The binder covers a mostly helical face of the addiction module toxin RelE from the Bacteroidota/Chlorobiota group, along with the start of its chain and nearby strand and loop residues. All structures and binding outcomes here come from computation, and none has been measured.

Target sequence: MAKRVIWSHQAHINRKEILQYWNERNKSNQYSRKLNELIKNAVIQISIFPKIGIPTDFEDVRCKTLKDYRIFYKEESDTISILSIWDCRKNPDEIKKIL

Starting binder, a nanobody numbered sequentially along its chain: QVQLQESGGGLVQAGGSLRLSCAASGSVSDINYGGWYRQAPGKQRELLASIFNNGGTNYADSVKDRFTISRDNAKNTVYLQINSLKPEDTAVYYCNSYVVDDWIDLESYWGQGTQVTVSS

Co-folded model of the target and the binder:
């Protein structure tokens, strides 16, 4: 059964910025709506199968890939915390600043 | 709000088949996920199969060759075809749905269950 999901403030901002980027680039919300549904489905998958993501160097933090993005999350006994949604096209050294 | 109603359970002889249905009503456009679980007496509820609104499916290893999940979006119904039934498949079968709203809250909805009994 799915664990309870908590979104960090950083992850909230990441999601909004990603969706806004595509709306502005495409002058349409068609792709951002599709991408948002993929994000929601990925969160459900993580909450049911917390080990689905690849372990990271950060304790108890895993990463699931979704298109050009990586969803970083932390599993605890009863909850999943969504920590960030990282754009894979950005410099990987910057991920340490937001984790 | 989402309401789920299971049907299609019953008594069947070993080797038989049933088709379970999970009809959804209410805010059905918000549903991201349909899942089928079962619970035998004295055991924990186990996930059998899942289907997402984009058509993606997953199966538990114990059933993947015998069970098939599908959906009919026009009827807002998720099906579980259960074939080659064994006495070990005797359980209450539950469907569930998950919704993730724009505030990122995950909400779960469950049916009341349908009994499947497999006689030897």
């Amino acid at each position: 059964m799915a664990k309870r999901v908590i979104w960090s403030h950083q992850a909230h901002i990441n999601r909004k910025e990603i969706l806004q980027y595509w709306n502005e680039r495409n002058k349409s919300n068609q792709y951002s709506r599709k991408l948002n549904e993929l994000i929601k489905n990925a969160v459900i998958q993580i909450s049911i199968f917390p080990k689905i993501g690849i372990p990271t160097d950060f304790e108890d933090v895993r990463c699931k890939t979704l298109k050009d993005y990586r969803i970083f999350y932390k599993e605890e006994s009863d909850t999943i915390s969504i920590l960030s949604i990282w754009d894979c096209r950005k410099n990987p050294d910057e991920i340490k600043k937001i984790l | 709000q989402v309401q789920l109603q299971e049907s299609g359970g019953g008594l069947v002889q070993a080797g038989g088949s049933l088709r379970l249905s999970c009809a959804a009503s209410g805010s059905v456009s918000d549903i991201n996920y349909g899942g089928w679980y079962r619970q035998a007496p004295g055991k924990q509820r186990e996930l059998l199969a899942s289907i997402f609104n984009n058509g993606g499916t997953n199966y538990a290893d114990s059933v993947k060759d015998r069970f098939t999940i599908s959906r009919d979006n026009a009827k807002n119904t998720v099906y579980l075809q259960i074939n080659s039934l064994k006495p070990e498949d005797t359980a209450v079968y539950y469907c569930n749905s998950y919704v993730v709203d724009d505030w990122i809250d995950l909400e779960s909805y469950w049916g009341q269950g349908t009994q499947v009994t497999v006689s030897s």

The target offers hydrophobic Ile44, Ile48 and Phe49 beside polar Glu37, Lys40, Asn41 and Gln45, with Met1, Ala2, Trp7 and Arg15 also in reach. The nanobody meets them with its framework and its binding loops, CDR1, CDR2 and CDR3. Each trial makes a swap in the incumbent, the best design so far, and is judged against it.

## Trial 1: Leu106

The binder's Leu106, in CDR3, rests against the target's Ile44. Does swapping leucine 106 to isoleucine increase binding, decrease it or leave it unchanged?

Predicted binding decreases sharply. No reliable bound arrangement emerges, so new contacts cannot be read. Isoleucine is equally greasy but branches closer to the backbone, which may be a poor fit here.

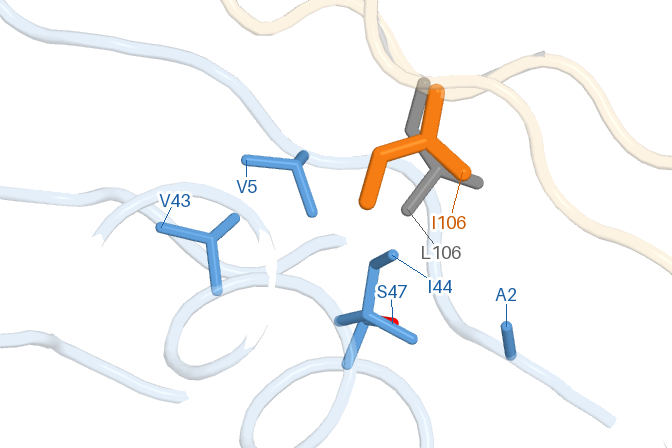
Leucine 106 to isoleucine near the target's Val5, Val43 and Ile44, with the old side chain gray, the new one orange and target residues blue. These views use one predicted model apiece and draw its polar contacts as dashes; only those that persist from model to model count as bonds in the text.

## Trial 2: Tyr98

Tyr98, in CDR3, touches the target's Ala2, Ile44 and Ile48 and hydrogen-bonds to the Ala2 backbone. Does tyrosine 98 to leucine give a tighter or a looser binder?

Tighter, by prediction, and this variant becomes the incumbent. Leucine keeps the packing but loses the hydrogen bond, and the binder's Asn32 and Asn53 also lose hydrogen bonds. A compact hydrocarbon probably suits this greasy patch well enough to outweigh those losses.

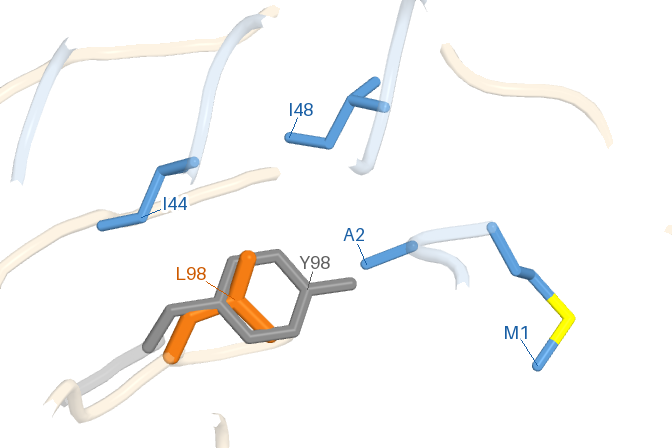
Tyrosine 98 to leucine beside the target's Ala2, Ile44 and Ile48.

## Trial 3: Phe52

Phe52, in CDR2, lies against the target's Ile44 and Gln45. Would phenylalanine 52 to tryptophan compromise the binder's hold?

Very likely: the modelled hold is far weaker, and the binder cannot be placed with confidence. The double ring may be too bulky to lie along the helix.

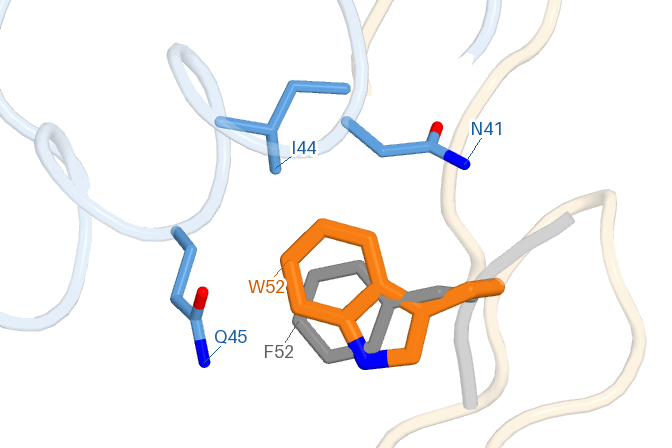
Phenylalanine 52 to tryptophan beside the target's Asn41, Ile44 and Gln45.

## Trial 4: Asn53

Asn53, in CDR2, now only grazes the target's Glu37 and Asn41. What does asparagine 53 to valine do to binding?

Predicted binding is about unchanged, and the incumbent stays. Valine brushes Asn41, while the binder's Ile104 gains a backbone hydrogen bond to the target's Trp7 and contacts with Lys40 and Val43. Asparagine's polar group seems dispensable here.

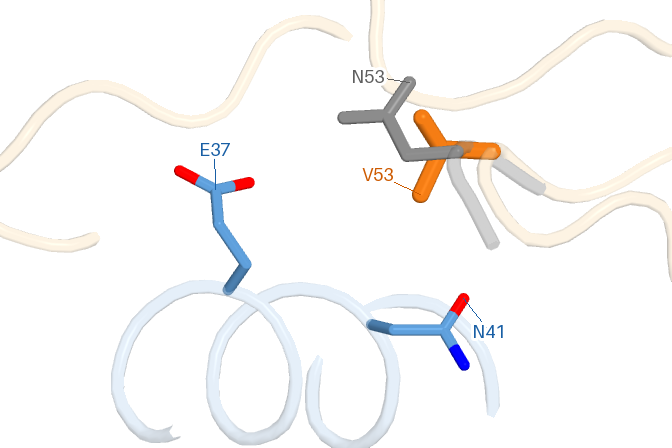
Asparagine 53 to valine near the target's Glu37 and Asn41.

## Trial 5: Tyr33

Tyr33, in CDR1, covers the target's Ile44 and Ile48. Is the tyrosine 33 to isoleucine variant tighter or looser than the incumbent?

It is predicted to be far looser, with no dependable binding position. A short, branched chain probably cannot replace the ring's broad surface, even against hydrophobic partners.

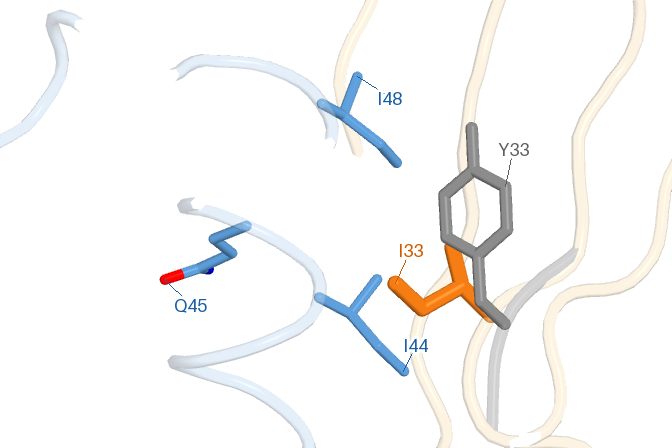
Tyrosine 33 to isoleucine, laid onto the earlier design's pose, with the target's Ile44, Gln45 and Ile48.

## Trial 6: Ile104

Ile104, in CDR3, meets the target's Trp7 and Arg15. Would isoleucine 104 to proline weaken the hold?

Yes, the predicted hold weakens, and the swap is dropped. Proline touches only Trp7, although the binder's Asn53 regains hydrogen bonds to the target's Glu37 and Asn41. Proline restricts the backbone and removes its amide hydrogen, which may cost more than the lost contact.

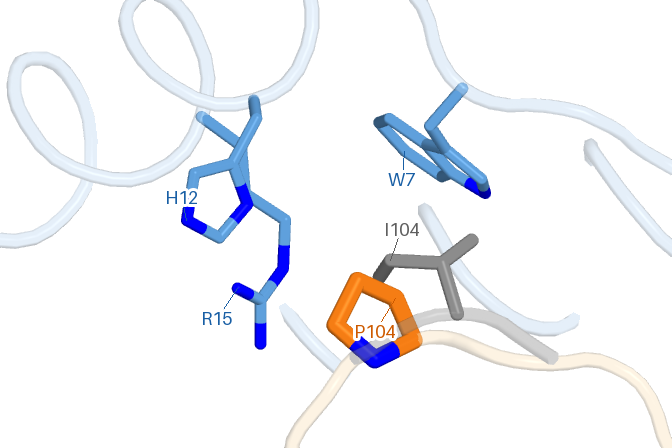
Isoleucine 104 to proline near the target's Trp7, His12 and Arg15.

## Trial 7: Leu98

The incumbent's Leu98 sits among the target's Ala2, Ile44 and Ile48. Does leucine 98 to tryptophan raise binding, lower it or leave it alone?

It greatly lowers computed binding, leaving the complex uncertain. This space accepts leucine or tyrosine, but tryptophan likely overfills it.

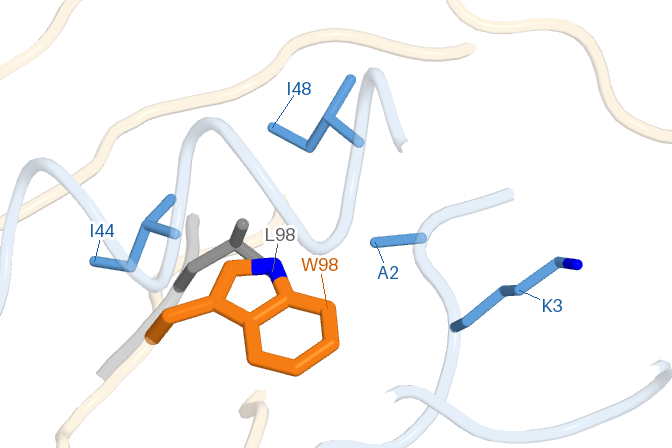
Leucine 98 to tryptophan among the target's Ala2, Lys3, Ile44 and Ile48.

## Trial 8: Gly34

Gly34, in CDR1, has no lasting contact with the target. Does glycine 34 to asparagine make the binder tighter or looser?

Tighter in the prediction, and the variant takes over as incumbent, carrying Leu98 with it. Asn34 also stays clear of the target, but the binder's Asn53 gains a hydrogen bond to the target's Glu37. The effect seems indirect: replacing flexible glycine may steady the neighboring loops.

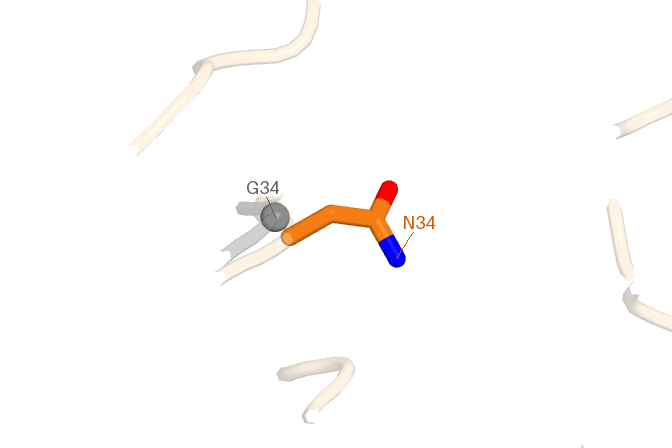
Glycine 34 to asparagine, with no target residue close enough to draw.

## Trial 9: Phe52

In this incumbent, Phe52 spans the target's Asn41, Ile44 and Gln45. Would phenylalanine 52 to threonine put the hold at risk?

Yes, the expected hold is much weaker, and no convincing complex forms in the model. Threonine is probably too short and polar to cover this stretch of helix.

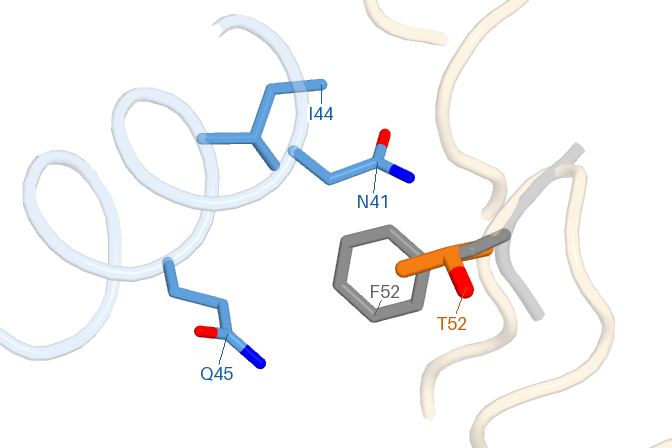
Phenylalanine 52 to threonine beside the target's Asn41, Ile44 and Gln45.

## Trial 10: Leu98

Leu98 now contacts the target's Ala2 and Ile48. How does leucine 98 to glutamine affect binding?

Predicted binding falls steeply, and the binder's placement becomes unreliable. Glutamine is close to leucine in size, so the likely problem is burying a polar amide among hydrocarbon side chains.

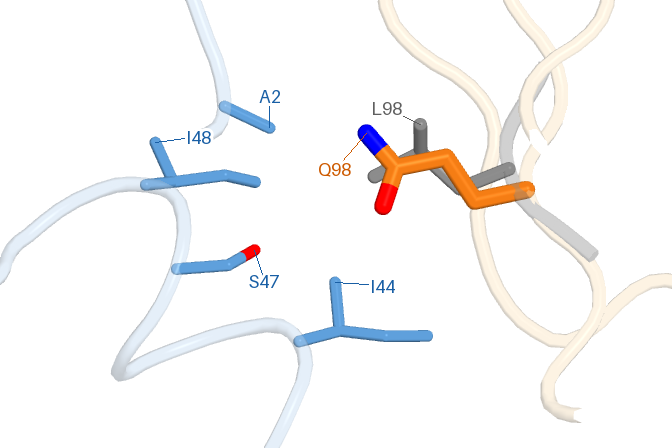
Leucine 98 to glutamine near the target's Ala2, Ile44, Ser47 and Ile48.

## Trial 11: Tyr33

Tyr33 still lies over the target's Ile44 and Ile48. Is the tyrosine 33 to methionine variant a tighter or a looser binder?

Looser, according to the model, so tyrosine stays. Methionine reaches both isoleucines, which may be why it fares better than isoleucine did. A flexible chain probably covers them less well than a flat ring.

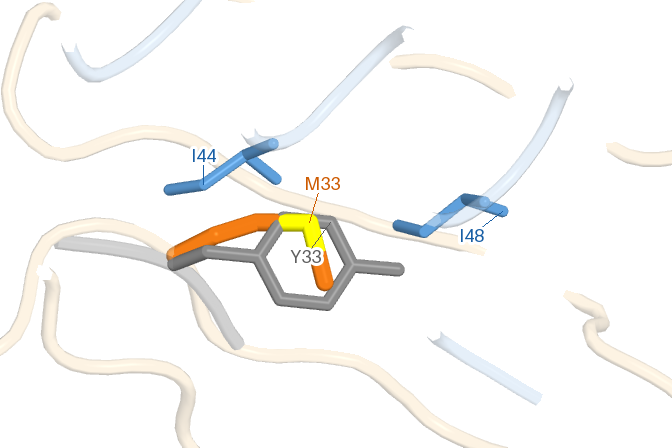
Tyrosine 33 to methionine against the target's Ile44 and Ile48.

## Trial 12: Leu106

Leu106 now touches the target's Val5 as well as Ile44. Would leucine 106 to aspartate undermine the hold?

Yes, severely in the prediction, which finds no trustworthy pose. Aspartate would put a charge against hydrophobic neighbors. Together with the isoleucine result, this suggests that both leucine's shape and its greasiness matter.

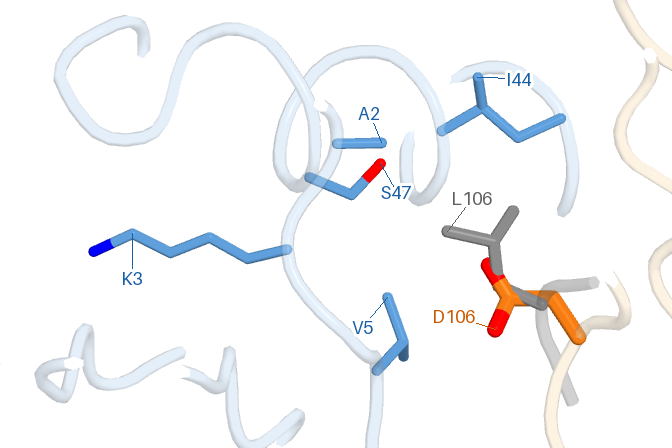
Leucine 106 to aspartate near the target's Lys3, Val5 and Ile44.

## Trial 13: Phe52

Phe52 continues to rest on the target's Asn41, Ile44 and Gln45. Does binding rise, fall or stay level with phenylalanine 52 to proline?

Modelled binding falls a long way, and the docking is left in doubt. Proline has little reach and may also distort the CDR2 backbone.

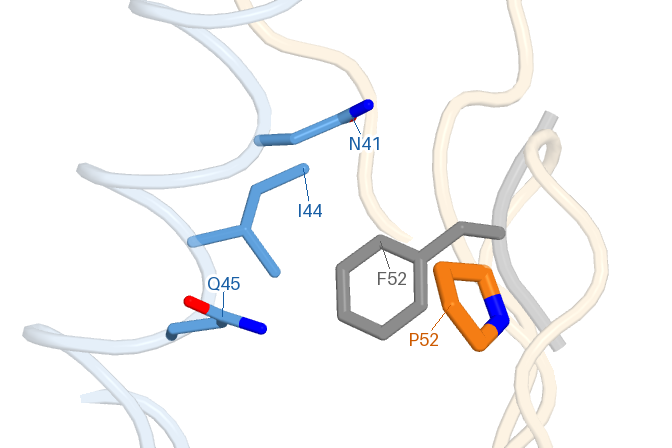
Phenylalanine 52 to proline beside the target's Asn41, Ile44 and Gln45.

## Trial 14: Asn54

Asn54, in CDR2, just skims the target's Asn41. Does asparagine 54 to isoleucine tighten or loosen binding?

Neither; predicted affinity roughly matches the incumbent, which remains. Isoleucine settles against the target's Leu38 and Asn41, but extra contact at this apparent rim of the interface seems to add little.

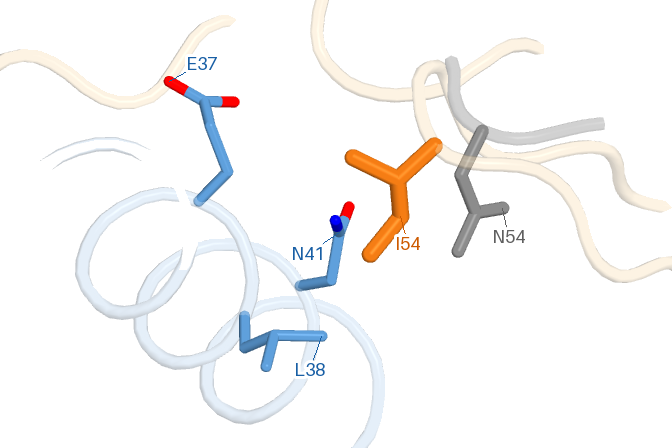
Asparagine 54 to isoleucine near the target's Glu37, Leu38 and Asn41.

## Trial 15: Ile104

Ile104 still leans on the target's Trp7 and Arg15. Would isoleucine 104 to threonine compromise the hold?

Unlikely; the computed hold stays about the same, and isoleucine is kept. Threonine makes no persistent target contact, so isoleucine's contacts apparently contribute little. That supports a backbone explanation for the proline result.

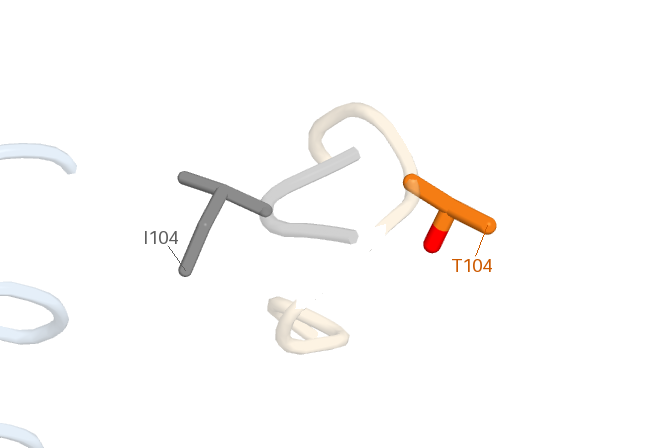
Isoleucine 104 to threonine, with the old binder laid onto the new pose and no target residue close enough to draw.

## Trial 16: Ile104

With Ile104 again starting against the target's Trp7 and Arg15, what does isoleucine 104 to methionine do to binding?

Predicted binding increases greatly, making this the incumbent. Methionine keeps both partners and also reaches the target's Lys40. The binder's Leu98 regains contact with the target's Ile44, while its Asp102 loses a backbone hydrogen bond to Arg15. A long, unbranched chain probably fits between the tryptophan ring and the hydrocarbon stems of arginine and lysine.

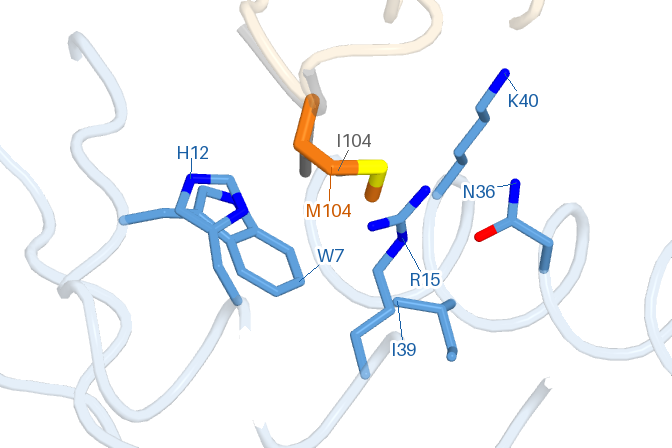
Isoleucine 104 to methionine among the target's Trp7, Arg15, Ile39 and Lys40.

## Trial 17: Asn54

Asn54 remains in glancing contact with the target's Asn41. Is the asparagine 54 to aspartate variant tighter or looser?

Neither, as modelled affinity is about level, and the swap is not adopted. Aspartate likewise only brushes Asn41, and the binder's Asp102 loses its salt bridge to the target's Lys40. Position 54 is probably exposed enough to tolerate a charge.

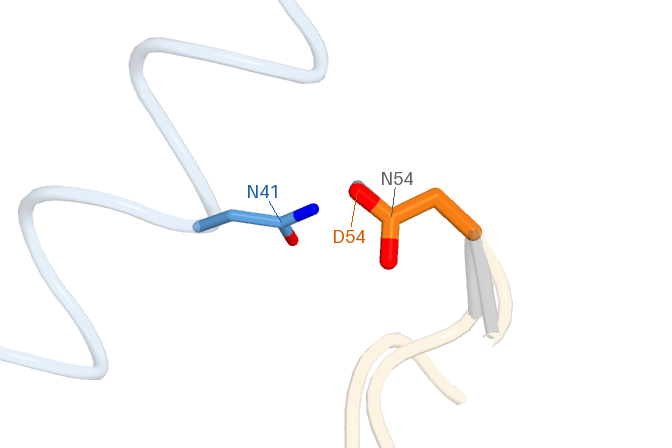
Asparagine 54 to aspartate near the target's Asn41.

## Trial 18: Phe52

Phe52 again covers the target's Asn41, Ile44 and Gln45. Would phenylalanine 52 to leucine loosen the hold?

Probably not; the predicted hold is much the same, and the incumbent stands. Leucine retains only Asn41, while the target's Ile44 trades contact with the binder's Leu98 for Leu106. A medium-sized hydrophobic side chain apparently suffices without an aromatic ring.

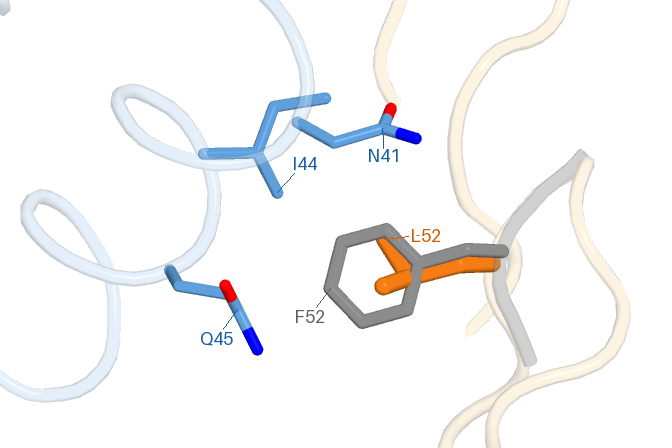
Phenylalanine 52 to leucine beside the target's Asn41, Ile44 and Gln45.

## Trial 19: Asp101

Asp101, in CDR3, lightly touches the target's Lys40. Does aspartate 101 to asparagine increase binding, decrease it or leave it unchanged?

Computed binding is about unchanged, so aspartate stays. Asparagine keeps the faint contact, and the neighboring Asp102 loses its salt bridge to Lys40. As in trial 17, that bridge appears expendable.

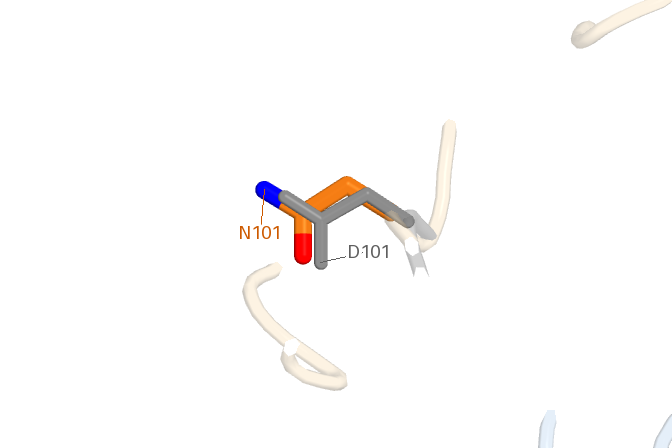
Aspartate 101 to asparagine, with no target residue close enough to draw.

## What this target wants

The best design combines tyrosine 98 to leucine, glycine 34 to asparagine and isoleucine 104 to methionine. It is predicted to bind far better than the start, with a confidently modelled interface.

Final sequence: QVQLQESGGGLVQAGGSLRLSCAASGSVSDINYNGWYRQAPGKQRELLASIFNNGGTNYADSVKDRFTISRDNAKNTVYLQINSLKPEDTAVYYCNSLVVDDWMDLESYWGQGTQVTVSS

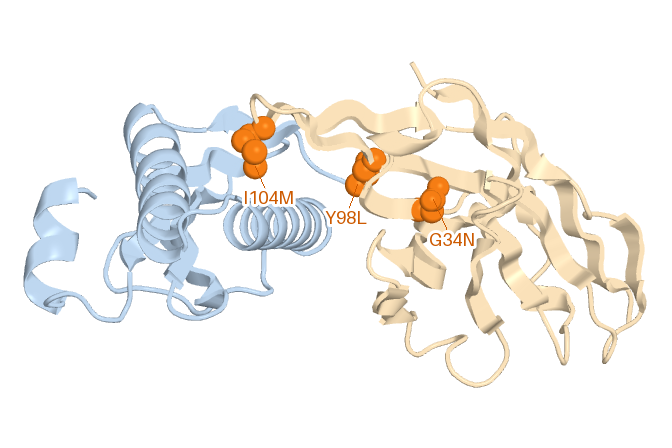
The final complex, with the target pale blue, the binder pale orange and side chains that differ from the start as orange spheres.

The predictions favor well-fitted hydrophobic cover around the target's Ile44 and Ile48. On the binder, that means tyrosine's ring at 33, leucine at 98, and phenylalanine or leucine at 52. Leucine is also preferred at 106, although its contacts come and go. Long, flexible methionine is favored at 104, beside the target's Trp7, Arg15 and Lys40, and asparagine at 34 seems to help indirectly.

Other contacts go untested by direct swaps. The binder's Val100 meets the target's Lys40 and Ile44, its Leu47 meets Phe49, and its Tyr37, Arg45 and Trp110 surround Met1. The binder's Asn32 and Asn53 hydrogen-bond to the target's Glu37, and Asn53 also to Asn41. The polar edge looks forgiving, since swaps at binder positions 53, 54 and 101 barely change predicted binding, even when the Asp102 salt bridge disappears.

The predictions argue against tryptophan at 52 or 98, polar or charged replacements at 52, 98 or 106, and proline at 52 or 104. They also disfavor isoleucine at 33 or 106 and methionine at 33, which suggests that this surface asks for a matching shape as well as greasiness.